# Nanobody mutations against PAI 1

The target is the bacterial protease synthase and sporulation negative regulatory protein PAI 1.

Target sequence: MSVSLRELTVADAAVLRNISIATFTETFADSNSTADMALYIAQRFSEDQLAQELANPESFFYTAEVQGQTVGYLKLNTGGAQTEPQQENALEIERIYVLGTHYGHGVGQALYQHALTIANQRAASYIWLGVWEHNHRALRFYQKNGFTAFGQHIFRLGDDEQTDILMKHDLNH

Starting nanobody, numbered sequentially along its chain: EVQLVESGGGLVQAGGSLRLSCVASGIDLRYSFIAWYRQPPGNERDWVATIVLNTLAYADSVKGRFTVSRDNAKNTLYLQMNSLEPEDTATYYCWDRFNDIWGQGTLVTVSS

All structures and outcomes here come from computation rather than measurement.

## Trial 1: Ala35Leu

What happens when the binder's Ala35, a CDR1 residue resting against target Pro57, becomes leucine? The variant ranks far lower than the starting design, which remains the current lead. It cannot be placed reliably on the target. Leucine probably needs more room than is available beside the rigid proline ring.

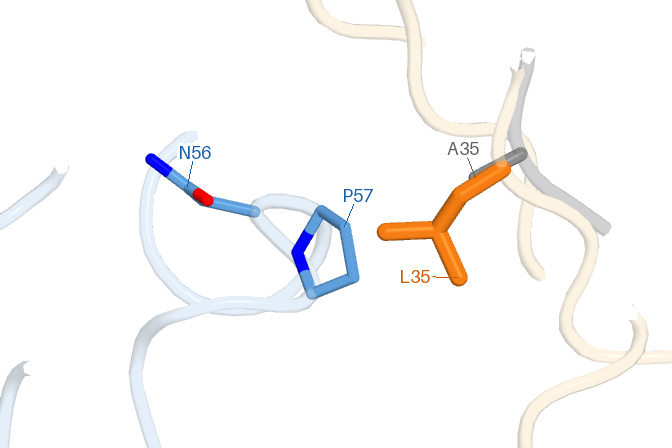
Ala35Leu is overlaid on the earlier pose, with the old side chain in gray, the new one in orange, and target Asn56 and Pro57 in blue. Here and below, any dashes link polar atoms that lie close in one sampled model; the text counts only contacts that most of the models share.

## Trial 2: Val52Thr

In the binder's CDR2, Val52 touches target Val10 and Ala55. How does threonine compare? It ranks far lower than the current lead, and the binding arrangement becomes uncertain. Threonine has nearly the shape of valine, so the likely cost is putting a hydroxyl against nonpolar side chains that cannot hydrogen-bond with it.

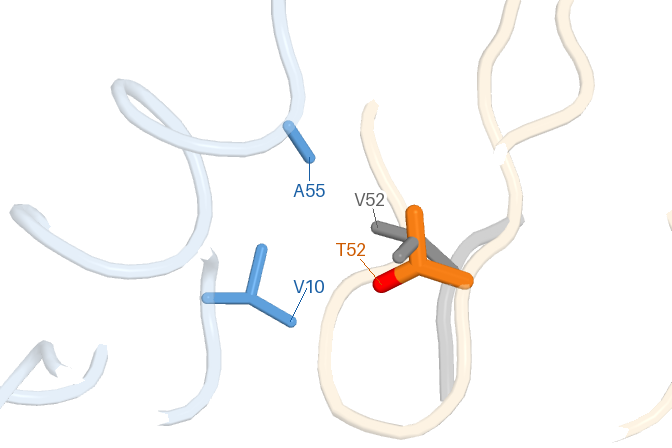
Val52Thr is superimposed on the earlier pose beside target Val10 and Ala55.

## Trial 3: Leu53Arg + Thr55Arg

Also in CDR2, Leu53 meets target Val10 and Ala11, while Thr55 meets target Val10 and Ala51. What if both become arginine? The pair ranks far below the current lead, with no dependable model of the complex. Long, charged side chains seem ill suited to this nonpolar patch, although either mutation could be responsible.

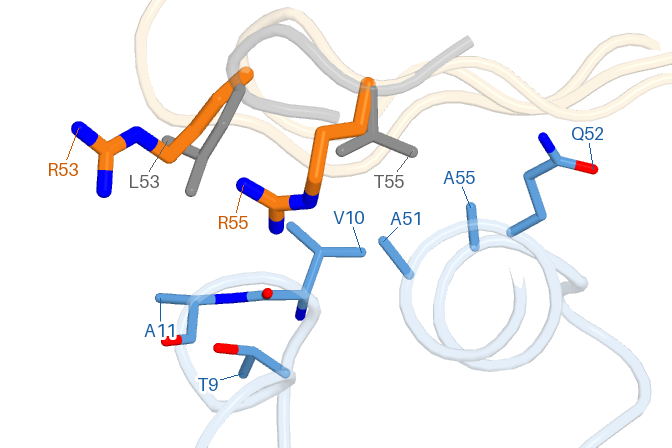
Leu53Arg + Thr55Arg is overlaid on the earlier pose near target Val10, Ala11 and Ala51.

## Trial 4: Phe33Ser + Arg97Met

The binder's Phe33, in CDR1, covers target Ala55 and Pro57. Its Arg97, in CDR3, forms a salt bridge with target Glu7 and touches Pro57 and Phe60. How do serine and methionine fare in their places? Together they rank far lower than the current lead, and no clear docking emerges. Losing the aromatic ring or the positive charge could matter, but this trial cannot separate the two.

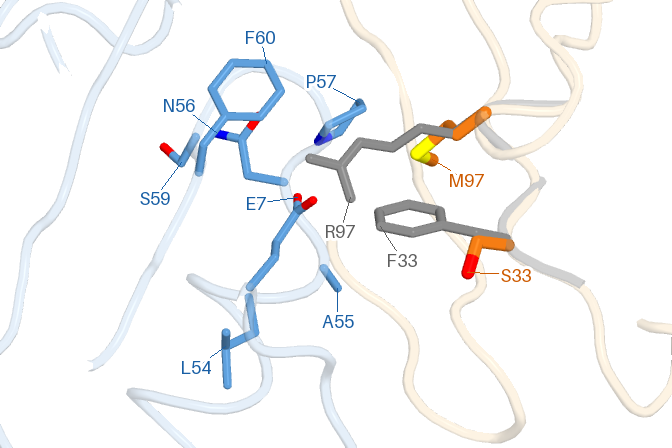
Phe33Ser + Arg97Met is set on the earlier pose near target Glu7, Ala55, Pro57 and Phe60.

## Trial 5: Thr55Val

What does valine do in place of the binder's Thr55, which lies against target Val10 and Ala51? This variant ranks higher and becomes the current lead. Val55 touches the same residues, with a methyl group where the hydroxyl was. That probably matches their hydrocarbon surfaces better without demanding extra space.

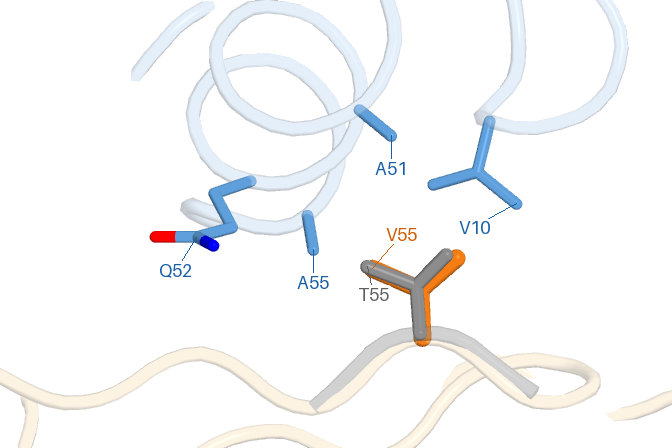
Thr55Val is shown with target Val10, Ala51, Gln52 and Ala55.

## Trial 6: Phe98Tyr

Phe98, in the binder's CDR3, has no consistent contact with the target. Does changing it to tyrosine make a difference? The design ranks higher, so Tyr98 joins Val55 in the current lead. The new side chain only grazes target Thr9. Its hydroxyl may suit a partly exposed edge, but so faint a contact does not explain the gain.

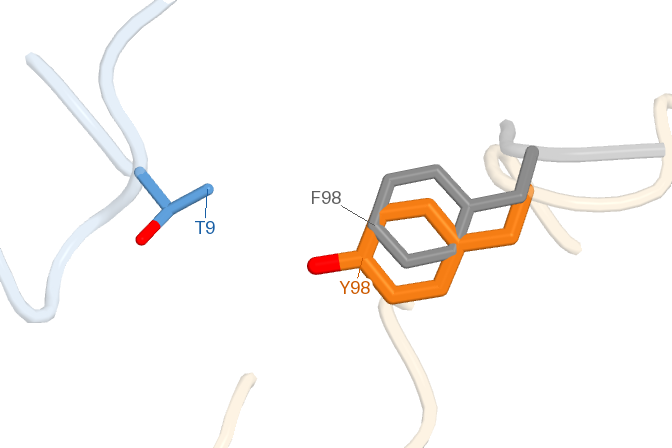
Phe98Tyr is shown beside target Thr9.

## Trial 7: Thr50His

The binder's Thr50, in CDR2, sits against target Ala55 and hydrogen-bonds to its backbone. What follows from putting histidine here? The result ranks far lower than the current lead, and its position on the target is unresolved. Histidine can form hydrogen bonds too, but its ring probably fits poorly where a short side chain already reaches the backbone.

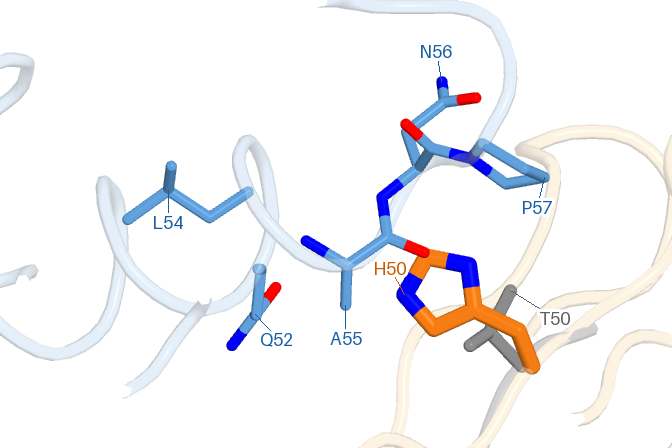
Thr50His is overlaid on the earlier pose near target Ala55, Asn56 and Pro57.

## Trial 8: Val55Phe

How does phenylalanine compare with the binder's Val55, which contacts target Val10 and Ala51? It ranks far lower, leaving the current lead in place. No trustworthy contacts can be read from the model. Since valine improves on threonine and phenylalanine does not, the site appears to favor nonpolar character only within a size limit.

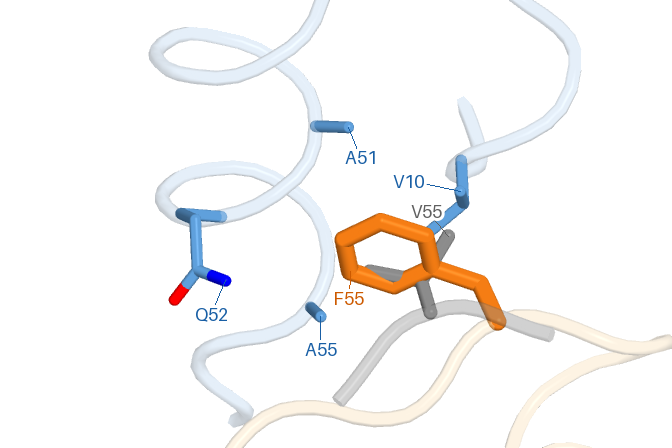
Val55Phe appears with target Val10, Ala51, Gln52 and Ala55.

## Trial 9: Thr50Asn + Tyr98Trp

Binder Thr50 touches target Ala55 and bonds to its backbone, while binder Tyr98 brushes target Thr9. What comes of substituting asparagine and tryptophan? The combination ranks lower than the current lead and is not kept.

Asn50 retains the hydrogen bond, but both it and binder Val52 lose their close fit against Ala55. Trp98 leans on target Glu7, binder Ala35 gains contact with target Pro57, and binder Arg97 hydrogen-bonds to the backbone of target Pro57 and Ser59. The looser fit around Ala55 may outweigh these additions, though neither mutation is isolated here.

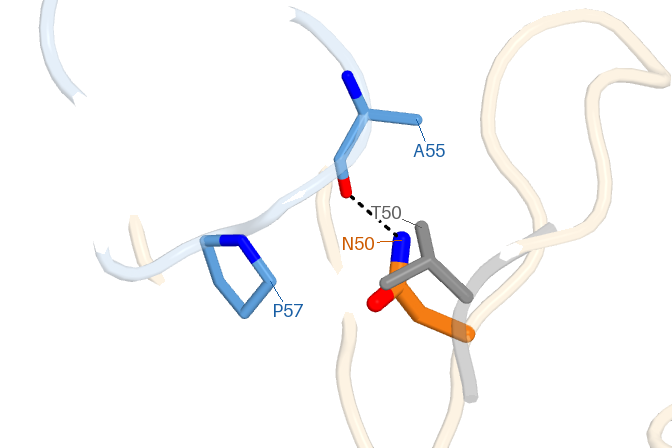
Thr50Asn is shown with target Ala55 and Pro57.

## Trial 10: Phe33Asn

What if asparagine replaces the binder's Phe33, whose ring lies over target Ala55 and Pro57? Against the current lead, this ranks far lower, and the model finds no convincing placement. A small polar amide probably cannot replace the broad face that an aromatic ring offers to proline.

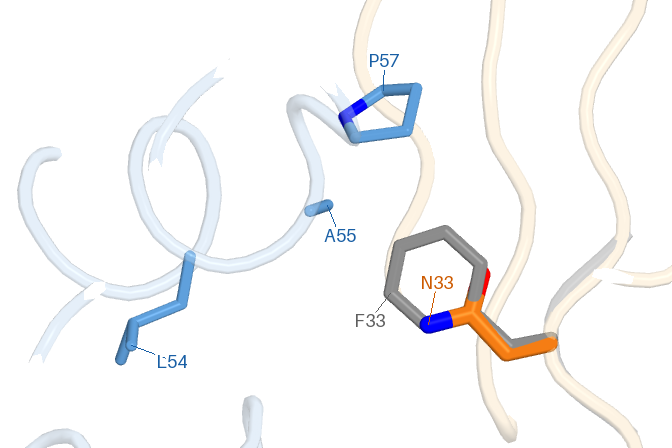
Phe33Asn is superimposed on the earlier pose beside target Leu54, Ala55 and Pro57.

## Trial 11: Ile34Met + Arg97Lys

Ile34, in the binder's CDR1, makes no lasting target contact. In the current lead, Arg97 has its salt bridge to target Glu7 and touches Phe60. Where do methionine and lysine leave the design? It ranks higher, and both mutations enter the current lead.

Neither new residue contacts the target consistently. Binder Val52 also loses touch with target Ala55, as does binder Leu53 with target Val10, so the contacts do not account for the improvement. A change in the nanobody's internal fit or loop shape is possible, but neither mutation can be credited alone.

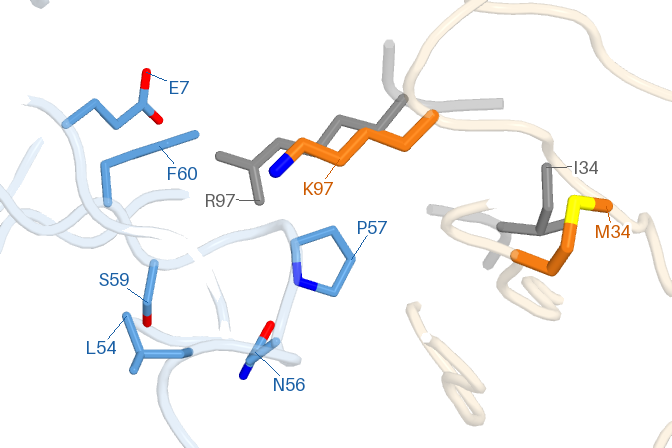
Ile34Met + Arg97Lys is shown with target residues including Glu7, Pro57 and Phe60.

## Trial 12: Thr50Trp + Val55Met

Binder Thr50 holds the backbone of target Ala55, and binder Val55 rests on target Val10 and Ala51. How does the design respond to tryptophan and methionine at these positions? It ranks far below the current lead and has no well-defined binding orientation. Both replacements are larger, which makes crowding at either site a plausible cause.

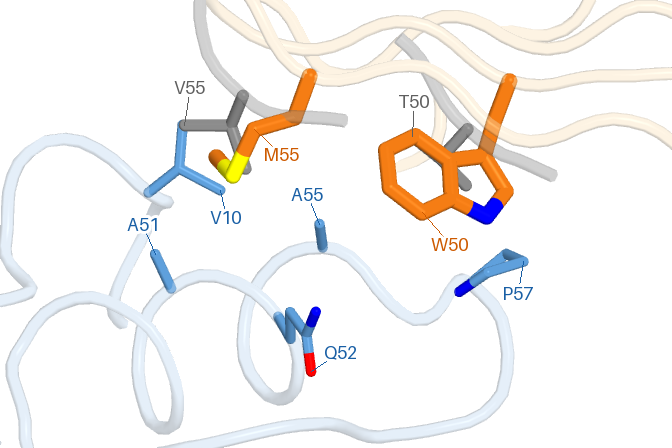
Thr50Trp + Val55Met appears near target Val10, Ala51, Ala55 and Pro57.

## Trial 13: Thr50Asn

What does asparagine do alone in place of binder Thr50, the hydrogen-bond partner of target Ala55? The variant ranks far lower than the current lead, with no reliable placement. Asparagine may lack the compact, branched shape that lets threonine nestle against Ala55. The drop is milder in trial 9, but that variant also differs at binder positions 34, 97 and 98.

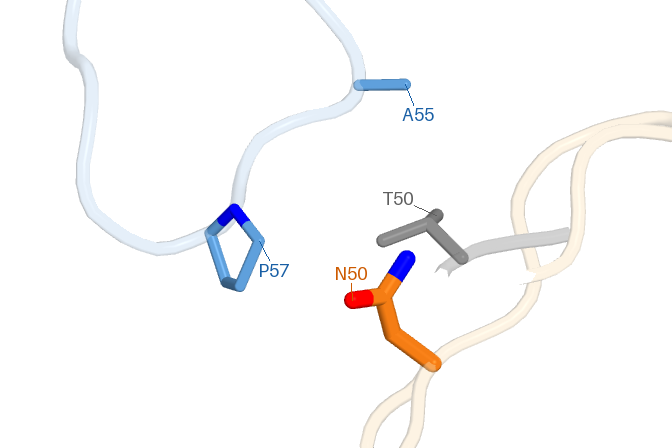
Thr50Asn is drawn beside target Ala55 and Pro57.

## Trial 14: Thr50Tyr + Leu56Ala

In the binder's CDR2, Thr50 engages target Ala55, whereas Leu56 only skims target Gln52. What is the effect of changing them to tyrosine and alanine? The pair ranks far lower than the current lead, and the complex is too uncertain to interpret. An oversized tyrosine would fit the other results at position 50, but the loss of leucine may contribute.

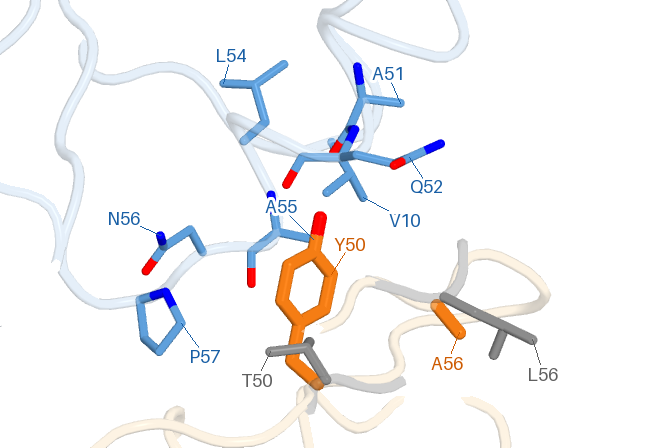
Thr50Tyr + Leu56Ala is overlaid on the earlier pose near target Gln52, Ala55 and Pro57.

## Trial 15: Phe33Ile

How does isoleucine fare in place of binder Phe33, against target Ala55 and Pro57? It ranks far lower than the current lead and yields no credible docking. Isoleucine is hydrophobic too, so this position probably depends on the size or flatness of the ring as well as its nonpolar character.

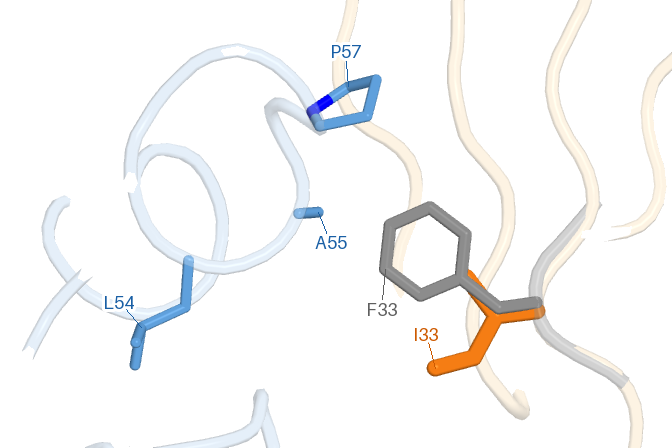
Phe33Ile is set on the earlier pose with target Leu54, Ala55 and Pro57.

## Trial 16: Val52Thr + Lys97Arg

Binder Val52 now touches only target Val10, and binder Lys97 has no regular partner on the target. What happens with threonine at 52 and arginine at 97? This design ranks far below the current lead.

Thr52 still meets Val10, and Arg97 lightly brushes target Glu7, Pro57 and Phe60 without regaining its salt bridge. The binder's framework Tyr37 loses its hydrogen bond to target Glu58. Trial 2 makes the polar threonine a suspect, although the arginine may share the blame.

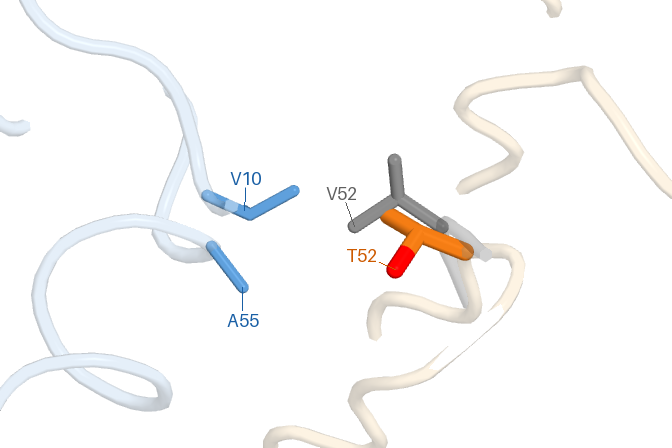
Val52Thr is shown with target Val10 and Ala55.

## Trial 17: Val52Pro

What if proline takes over from binder Val52, next to target Val10? The mutation ranks far lower than the current lead, leaving the binding mode unclear. Proline is nonpolar, but it restricts the backbone and removes an amide hydrogen, which may distort CDR2.

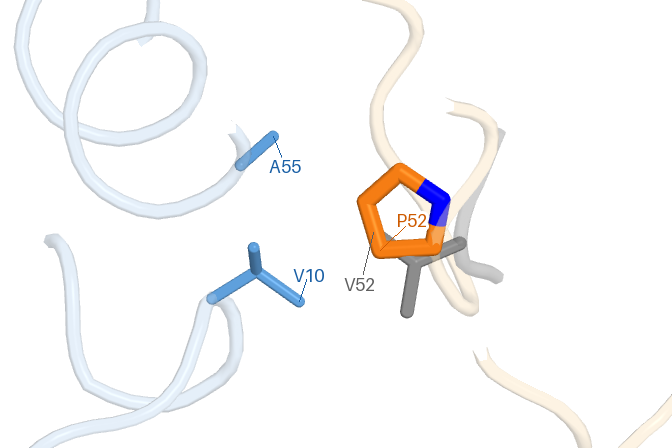
Val52Pro is superimposed on the earlier pose near target Val10 and Ala55.

## Trial 18: Thr50His

Binder Thr50 still touches target Ala55 and bonds to its backbone. How does histidine fare here with Met34 and Lys97 present? As in trial 7, it ranks far lower than the current lead and cannot be positioned with confidence. The same result in both backgrounds suggests a local misfit of the ring.

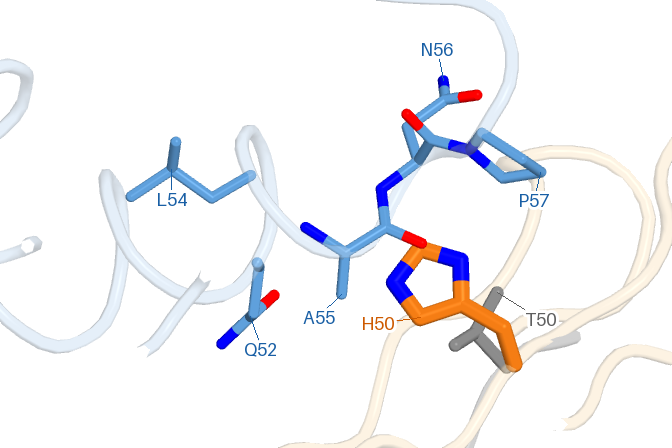
Thr50His is overlaid on the earlier pose beside target Ala55, Asn56 and Pro57.

## Ile34Met + Thr55Val + Arg97Lys + Phe98Tyr

The best design is the lead from trial 11, which carries these four mutations. It ranks far higher than the starting nanobody, and its interface is predicted with confidence.

Final sequence: EVQLVESGGGLVQAGGSLRLSCVASGIDLRYSFMAWYRQPPGNERDWVATIVLNVLAYADSVKGRFTVSRDNAKNTLYLQMNSLEPEDTATYYCWDKYNDIWGQGTLVTVSS

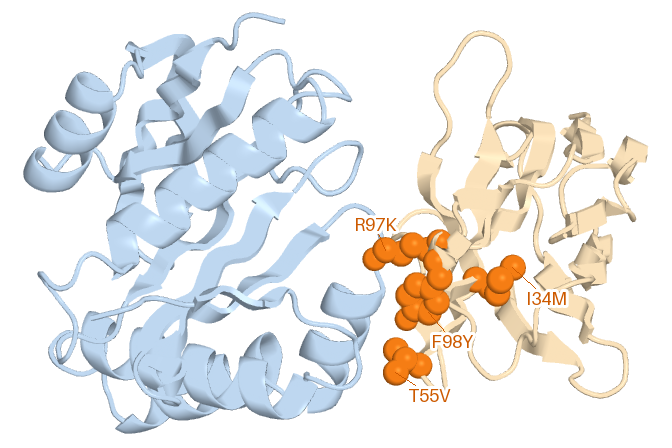
The final complex shows the target in pale blue and the binder in pale orange, with side chains that differ from the start as orange spheres.

## What this target wants from a binder

The predictions favor a close, largely nonpolar fit around target Ala55 and Pro57. The binder's aromatic Phe33, Tyr37, Trp47 and Trp95 surround the proline, and Tyr37 also hydrogen-bonds to target Glu58. Of these, only Phe33 is varied, and neither asparagine nor isoleucine can stand in for it. Binder position 50 favors threonine, which combines a compact shape with a hydrogen bond to the Ala55 backbone.

Near target Val10 and Ala51, the models prefer small hydrophobic side chains, with valine at binder positions 52 and 55. They also favor Tyr98 and the pairing of Met34 with Lys97, for reasons that direct contacts leave unexplained. A salt bridge to target Glu7 appears dispensable.

For better predicted binding, avoid extra bulk at binder positions 35, 50 and 55, threonine or proline at 52, paired arginines at 53 and 55, and loss of the ring at 33.